Reading side-chain substitutions in an antibody against an XRE-family domain

This site asks an antibody to meet two kinds of chemistry at once: alanine, leucine, isoleucine and methionine lie among charged arginines, glutamates and a lysine on a mostly helical surface. The target is the helix-turn-helix domain of an XRE-family DNA-binding transcriptional regulator from Prosthecobacter.

Target sequence: MENPSQIDPRERAIVLALKAERERQGISAAQLAREIKISRNTIPNLERNEARPTLWVLLKICDGLKINLKELM

Starting antibody Fv: VH: QVQLVQSGAEVKKPGSSVKVSCKASGYSLSRAIISWVRQAPGQGLEWMGRIIPVLDEINYAQKFQGRVTITADKSTSTAYMELSSLRSEDTAVYYCARAKILHIYNIRLGYWGQGTTVTVSS VL: QSVLTQPPSASGTPGQRVTISCSGSSSNIGSNYVNWYQQLPGTAPKLLIYDNSNRPRGVPDRFSGSKSGTSASLAISGLQSEDEADYYCAAWDSSLNAGVFGGGIKLTVL

Here is the predicted structure of the unmutated complex.
């Protein structure tokens, strides 16, 4: 496993921007994970920096929040 | 509409400090990089530093290291730049400017505040 | 003493093409995007060209940018009197871990 501290900061910035949007909508991490049909631990692990996101997971989160990833960019 | 509105002009004595505010509207600071750029009268643009609020990461130009403090308050959508131990050569217009969070390695500043004139005189 | 080097001034006549240069190093222009800023007297700078060659909305297509190696160029075709301004190049510098600007170039339209 790679050391998380060696990761491009843009990866972490996207995750935290998605967290901020989830919180703005008032949706819990567990509720969002359930709605997009991913493991209940996936979103909390990403937000706590305990796992790295894949593009697929980021897109699923965007689907659940009803936003386009481009809106973060 | 993305807007950056800065605090008003200031007149300061040498040795004092100034804190300039930059309030963002129409865009979340969680998606922004806020840079501070100054321009002394008749001179060019000078990059001072920037903050990436969502990461709580800050970079300062070496020239200002130790005198400048850049902060952000996401709850008020406001960034701040404080410059201490002011000298007459710190007389300048101070701008805040915004890049998107993925422009970490890119000085692509699409939105600029109106500027804050700071005059340092004895 | 700017990290990015620009000539201090340039001039042209209406209708002509003017090219404005910006010279850097492998740690800035050589590795990272160049952006260009126009500053009219008494105003904040305005993003003119981004990511080497792209124009923001509202910037006329007579402005163009390019990059080769560690140098960048801004070209203005069909020069107009309102193009009289200061022009700055900017890039991230990976060795300094900081943004850098050129010293600026005053363009005079004769």
């Amino acid at each position: 496993m790679e050391n998380p501290s060696q990761i491009d900061p843009r990866e972490r910035a996207i995750v935290l921007a998605l967290k901020a949007e989830r919180e703005r909508q008032g949706i819990s991490a567990a509720q969002l994970a359930r709605e997009i049909k991913i493991s209940r631990n996936t979103i909390p692990n990403l937000e706590r920096n305990e796992a790295r996101p894949t593009l697929w997971v980021l897109l699923k989160i965007c689907d659940g929040l009803k936003i386009n990833l481009k809106e973060l960019m | 509409q993305v807007q950056l509105v800065q605090s008003g002009a200031e007149v300061k004595k040498p040795g004092s400090s100034v804190k300039v505010s930059c309030k963002a509207s129409g865009y979340s600071l969680s998606r922004a990089i806020i840079s501070w750029v100054r321009q002394a009268p008749g001179q060019g643009l000078e990059w001072m530093g920037r903050i990436i609020p969502v990461l709580d990461e800050i970079n300062y130009a070496q020239k200002f290291q130790g005198r400048v403090t850049i902060t952000a308050d996401k709850s008020t959508s406001t960034a701040y730049m404080e410059l201490s131990s002011l000298r007459s050569e710190d007389t300048a217009v101070y701008y805040c400017a915004r890049a998107k969070i993925l422009h970490i390695y890119n000085i692509r500043l699409g939105y600029w505040g109106q500027g804050t004139t700071v005059t340092v005189s004895s | 003493q700017s990290v990015l080097t620009q000539p201090p001034s340039a001039s042209g006549t209406p209708g002509q093409r003017v090219t404005i240069s910006c010279s850097g190093s492998s740690s800035n222009i050589g590795s990272n995007y160049v952006n260009w800023y126009q500053q009219l007297p008494g105003t904040a700078p305005k993003l003119l060209i981004y990511d080497n060659s792209n124009r923001p909305r509202g910037v006329p297509d007579r402005f163009s940018g390019s990059k080769s190696g560690t140098s960048a160029s801004l070209a203005i075709s069909g020069l107009q009197s309102e193009d009289e301004a200061d022009y700055y190049c900017a890039a991230w510098d990976s060795s300094l871990n900081a943004g850098v600007f050129g010293g600026g170039i005053k363009l005079t339209v004769l």

Residues are numbered sequentially along each chain, not by an antibody scheme. All structures and binding outcomes here are computed rather than measured.

The starting contacts come from heavy-chain loops rather than light-chain ones. In CDR-H1, Arg31 forms a salt bridge with target Glu21. In CDR-H2, Val54 and Leu55 rest on the target helix around Ala13. CDR-H3 spans the surface from target Pro9 and Arg10 to the terminal Met73. Each mutant is built on and compared with the template, meaning the best design so far.

Heavy-chain I101E, in CDR-H3, has a strongly negative predicted effect. Ile101 packs against target Ala13, whereas the glutamate mutant has no reliable pose. A likely reason is the cost of stripping water from a carboxylate to place it against a nonpolar surface.

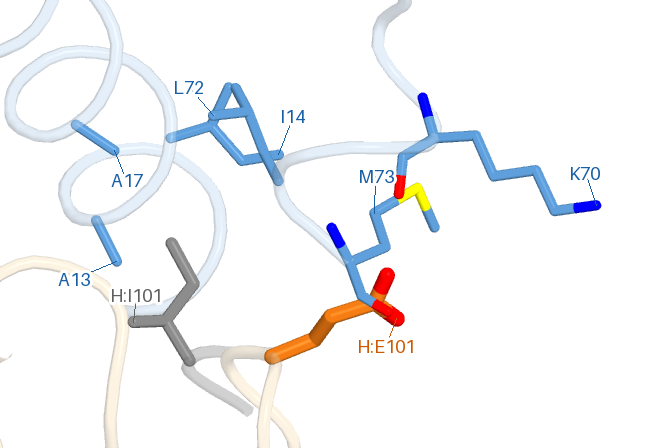
Heavy-chain I101E is laid onto the template's pose near target Ala13, Ile14 and Leu72, with the old side chain gray, the new one orange and target residues blue. Dashes in these pictures mark polar contacts in a single prediction; the text goes by what most predictions agree on, which may be fewer bonds.

With heavy-chain I104T, predicted binding is reduced. Ile104 of CDR-H3 lies against target Pro9 and Arg10, and the mutant cannot be placed with confidence. Threonine keeps the branched shape but is smaller and more polar, so it probably covers the proline ring and the arginine's hydrocarbon stem less well.

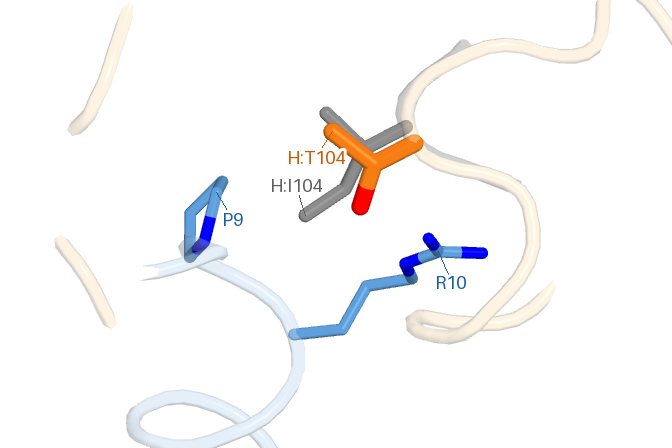
Heavy-chain I104T is shown beside target Pro9 and Arg10.

Heavy-chain L102E greatly reduces predicted binding. This CDR-H3 leucine touches target Arg10, Ile14 and Met73, and no dependable complex emerges with glutamate. Although an acid might pair with the arginine, the two hydrophobic neighbors plausibly make this a poor place for charge.

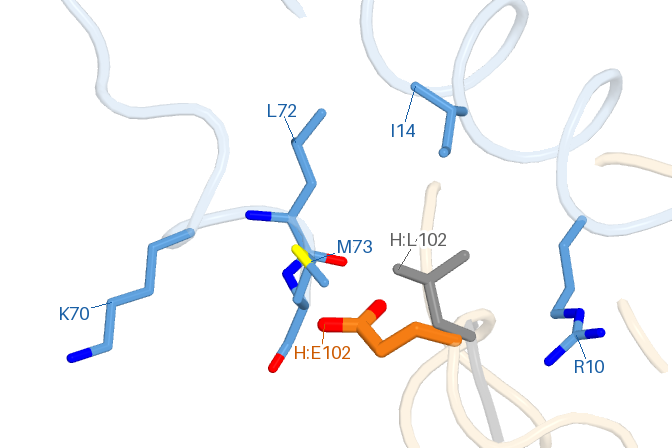
Heavy-chain L102E is overlaid on the template's pose among target Arg10, Ile14 and Met73.

Heavy-chain S30D, in CDR-H1, leaves predicted binding essentially unchanged. Serine only grazes target Ala17 and Ala20, while aspartate packs against Ala20. Closer contact at this apparently peripheral position brings no advantage, and the template keeps serine.

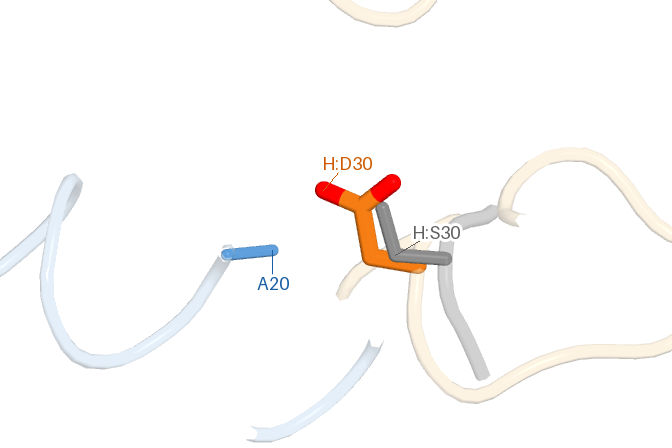
Heavy-chain S30D appears next to target Ala20.

For heavy-chain S30F+V54N, the predicted effect is negative. In the template, Ser30 skims the target helix and Val54 sits on target Ala13 and Leu16, but the mutant's pose is uncertain. Phenylalanine may crowd the helix, or the polar asparagine may suit the nonpolar patch poorly. The paired change cannot separate these explanations.

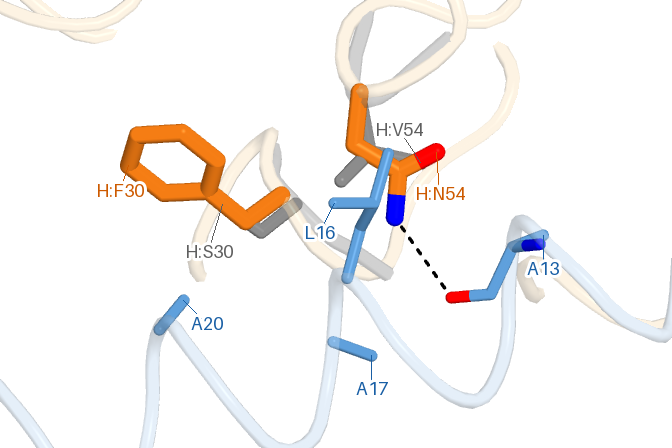
Heavy-chain S30F+V54N is shown with target Ala13, Leu16, Ala17 and Ala20.

Heavy-chain I58T+I101V improves predicted binding and becomes the template. Position 58, in CDR-H2, makes no consistent target contact with either side chain. At position 101, isoleucine touches target Ala13, while the shorter valine touches target Leu72. Its heavy-chain neighbors gain contacts too: Lys100 meets target Leu72, His103 meets target Met73, and Leu102 forms a backbone-to-backbone hydrogen bond with target Leu72. A smaller side chain that remains nonpolar may let CDR-H3 settle against the end of the target chain, though neither substitution is tested alone.

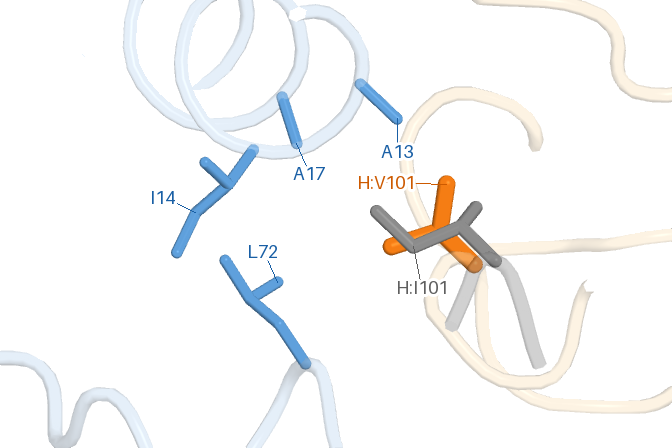
Heavy-chain I101V is shown among target Ala13, Ile14, Ala17 and Leu72.

Predicted binding is about the same after heavy-chain K100M, so lysine stays. Both side chains lie against target Leu72 and Met73. Methionine resembles the lysine's hydrocarbon stem, which suggests that packing matters more than positive charge at this CDR-H3 position.

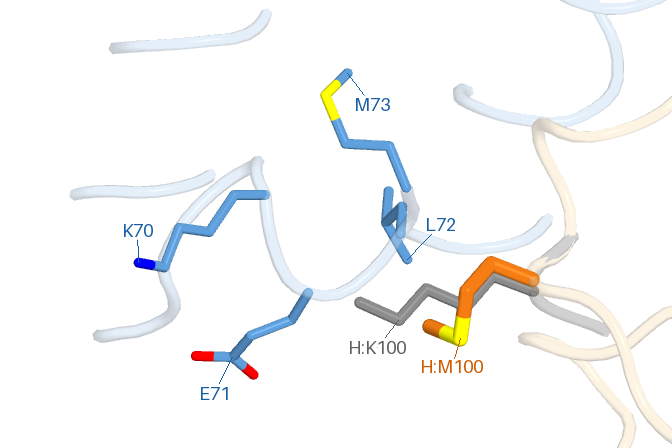
Heavy-chain K100M is drawn with target Lys70, Glu71, Leu72 and Met73.

Heavy-chain H103Q has a positive predicted effect and is carried forward. Histidine and glutamine both pack against target Met73 and form a hydrogen bond to its backbone, so the contacts do not explain the gain. The more flexible amide may allow better bonding geometry.

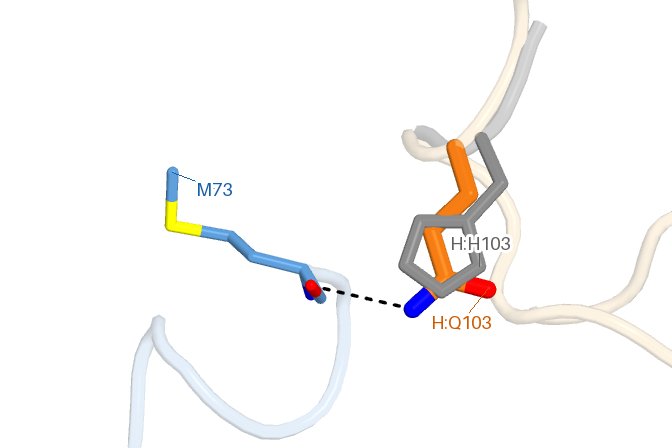
Heavy-chain H103Q appears beside target Met73.

The predicted effect of heavy-chain R31L is neutral. In this template, Arg31 forms salt bridges with target Glu21 and Glu71 and touches Leu72. Leucine gives up the bridges, keeps the Leu72 contact and reaches target Ala17, while heavy-chain Gln103 loses its packing against target Met73. New hydrophobic contact seems to offset these losses, and arginine is retained.

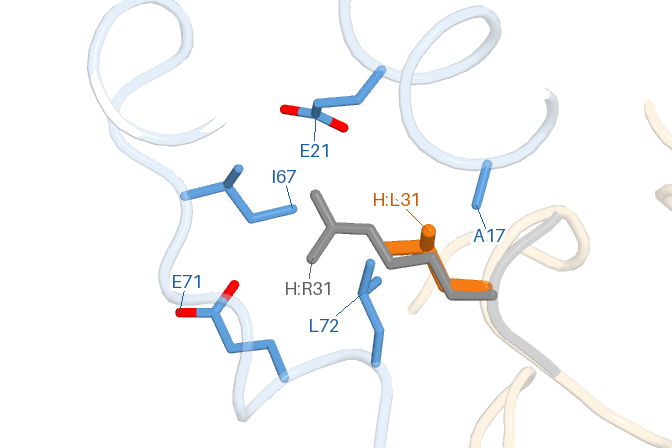
Heavy-chain R31L is shown with target Ala17, Glu21, Glu71 and Leu72.

Heavy-chain L102V reduces predicted binding. Valine preserves the backbone hydrogen bond to target Leu72 and the contacts with Arg10, Ile14 and Met73, but loses leucine's packing against Ala13 and Leu72. Heavy-chain Gln103 also stops packing against target Met73. Lost contact may contribute, but so may shape: valine branches right beside the backbone, which could be awkward where the two main chains meet.

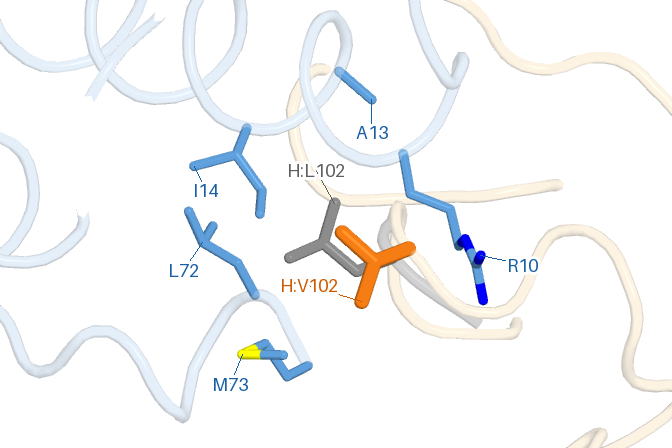
Heavy-chain L102V is drawn among target Arg10, Ala13, Ile14, Leu72 and Met73.

With heavy-chain L55F+L102F, predicted binding is sharply reduced. Leu55 normally rests on target Arg12 and Ala13, and Leu102 fits between the helix and the target's last residues. The double mutant yields no trustworthy pose. Both replacements are hydrophobic, so excess bulk is a reasonable suspect, although either ring or both could be responsible.

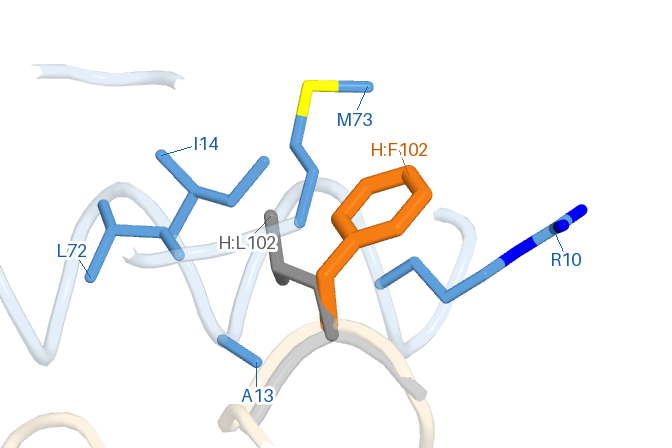
Heavy-chain L102F is shown near target Arg10, Ala13, Ile14, Leu72 and Met73.

For heavy-chain Q103F, the predicted effect is strongly negative. Phenylalanine still touches target Met73, but its ring cannot supply the hydrogen bond that glutamine makes to that residue's backbone. The backbone bond between heavy-chain Leu102 and target Leu72 disappears as well, suggesting that the ring disturbs the neighboring stretch of loop.

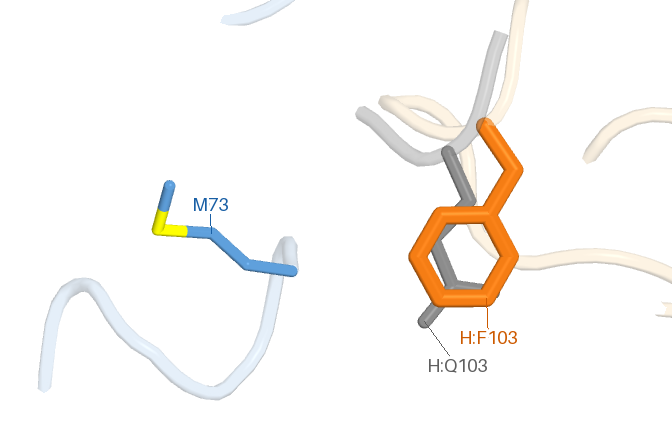
Heavy-chain Q103F appears next to target Met73.

Heavy-chain L102A improves predicted binding and enters the template. Alanine keeps the contacts with target Ile14 and Met73 and the backbone bond to Leu72, while giving up packing against Arg10, Ala13 and Leu72. Heavy-chain Gln103 loses its hydrogen bond and packing with target Met73, but heavy-chain Lys100 gains a hydrogen bond to the backbone of target Lys70. Since valine fares worse than leucine and alanine fares better, size alone cannot be the explanation. A small, unbranched side chain may let the loop seat itself in a way that valine does not.

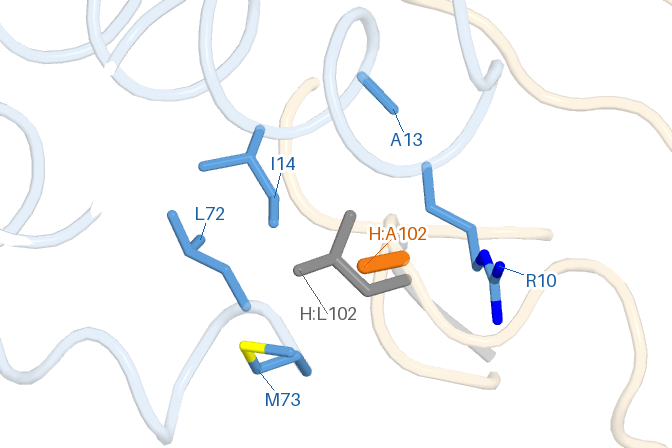
Heavy-chain L102A is shown among target Arg10, Ala13, Ile14, Leu72 and Met73.

Heavy-chain R31L+Q103S leaves predicted binding roughly unchanged and is not kept. Leucine again trades the salt bridges for nonpolar contact, here with target Ala17, Ile67 and Leu72. Heavy-chain Gln103 now only brushes target Met73, and serine is similarly marginal against target Leu72. Position 103 may matter less in this template, though opposing effects of the two substitutions cannot be excluded.

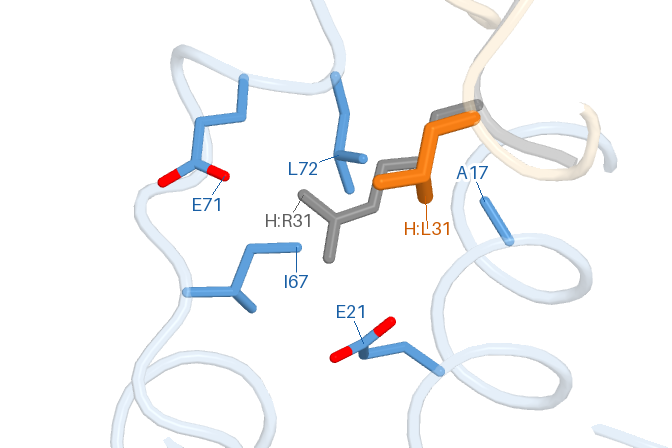
Heavy-chain R31L is drawn with target Ala17, Glu21, Ile67, Glu71 and Leu72.

Heavy-chain L55P has a large negative predicted effect. Leucine covers target Arg12 and Ala13, whereas the proline mutant finds no convincing placement. Proline has less reach, restricts the backbone and lacks an amide hydrogen, so it may both remove packing and distort CDR-H2.

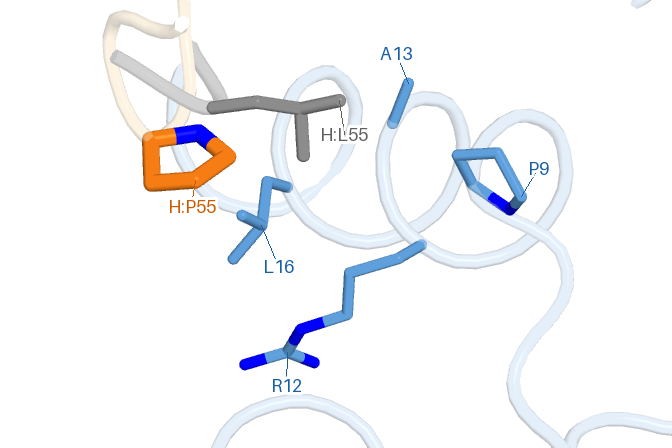
Heavy-chain L55P is laid onto the template's pose beside target Pro9, Arg12, Ala13 and Leu16.

After heavy-chain K100D, predicted binding is greatly reduced. Lysine lies along target Leu72 and Met73 and bonds to the backbone of Lys70, while the aspartate mutant cannot be positioned reliably. Methionine's tolerance in an earlier template argues against lost positive charge as the sole cause. More probably, aspartate is too short and polar to replace the packing, and it may be repelled by target Glu71.

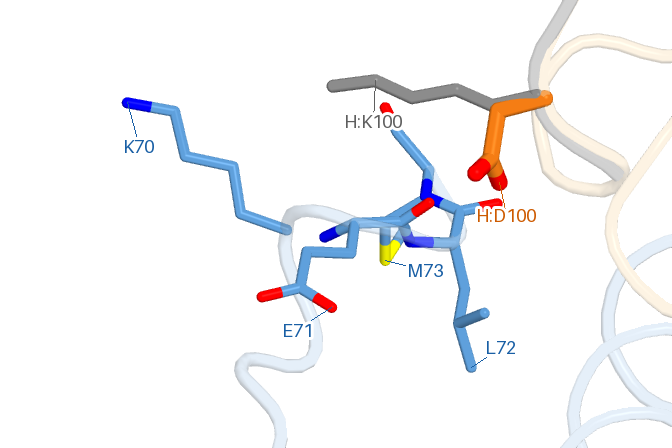
Heavy-chain K100D is overlaid on the template's pose near target Lys70, Glu71, Leu72 and Met73.

The best design of the series carries heavy-chain I58T+I101V+L102A+H103Q, with the light-chain sequence unchanged. Its predicted binding is greatly improved over the start, and its interface is modelled with confidence.

Final sequence: VH: QVQLVQSGAEVKKPGSSVKVSCKASGYSLSRAIISWVRQAPGQGLEWMGRIIPVLDETNYAQKFQGRVTITADKSTSTAYMELSSLRSEDTAVYYCARAKVAQIYNIRLGYWGQGTTVTVSS VL: QSVLTQPPSASGTPGQRVTISCSGSSSNIGSNYVNWYQQLPGTAPKLLIYDNSNRPRGVPDRFSGSKSGTSASLAISGLQSEDEADYYCAAWDSSLNAGVFGGGIKLTVL

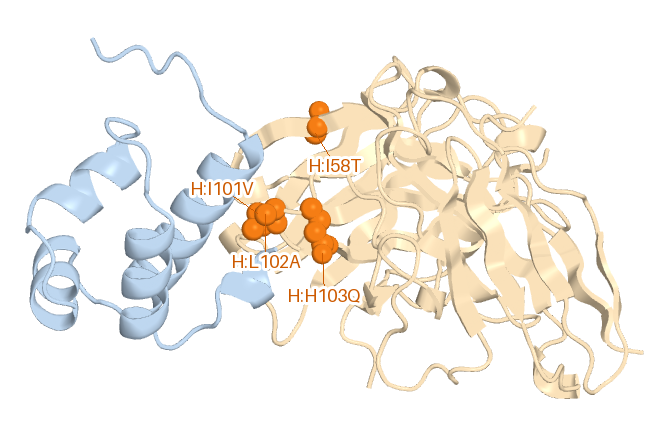
The whole final complex is shown with the target pale blue, the antibody pale orange and the side chains that differ from the start as orange spheres.

Against this target, the predictions favor a CDR-H3 that lies close along target Leu72 and Met73, with a backbone hydrogen bond from heavy-chain position 102 to Leu72. Within that loop, they favor a long side chain such as lysine or methionine at 100, a compact nonpolar one at 101 (valine, tested only alongside Thr58), and alanine at 102. Glutamine is preferred to histidine or phenylalanine at 103 while leucine occupies 102, and serine appears tolerable in the later template.

Along the target helix, the models favor keeping hydrophobic heavy-chain Val54 and Leu55 around target Ala13, and heavy-chain Ile104 on target Pro9 and Arg10. Heavy-chain Tyr105 also touches target Arg10 but is never varied. CDR-H1 is more permissive, accepting aspartate at 30 and either salt bridges or nonpolar packing at 31. The heavy-chain choices that the predictions disfavor are acidic residues at 100 through 102, valine at 102, phenylalanine at 103, threonine at 104, proline at 55, and the pairs S30F+V54N and L55F+L102F.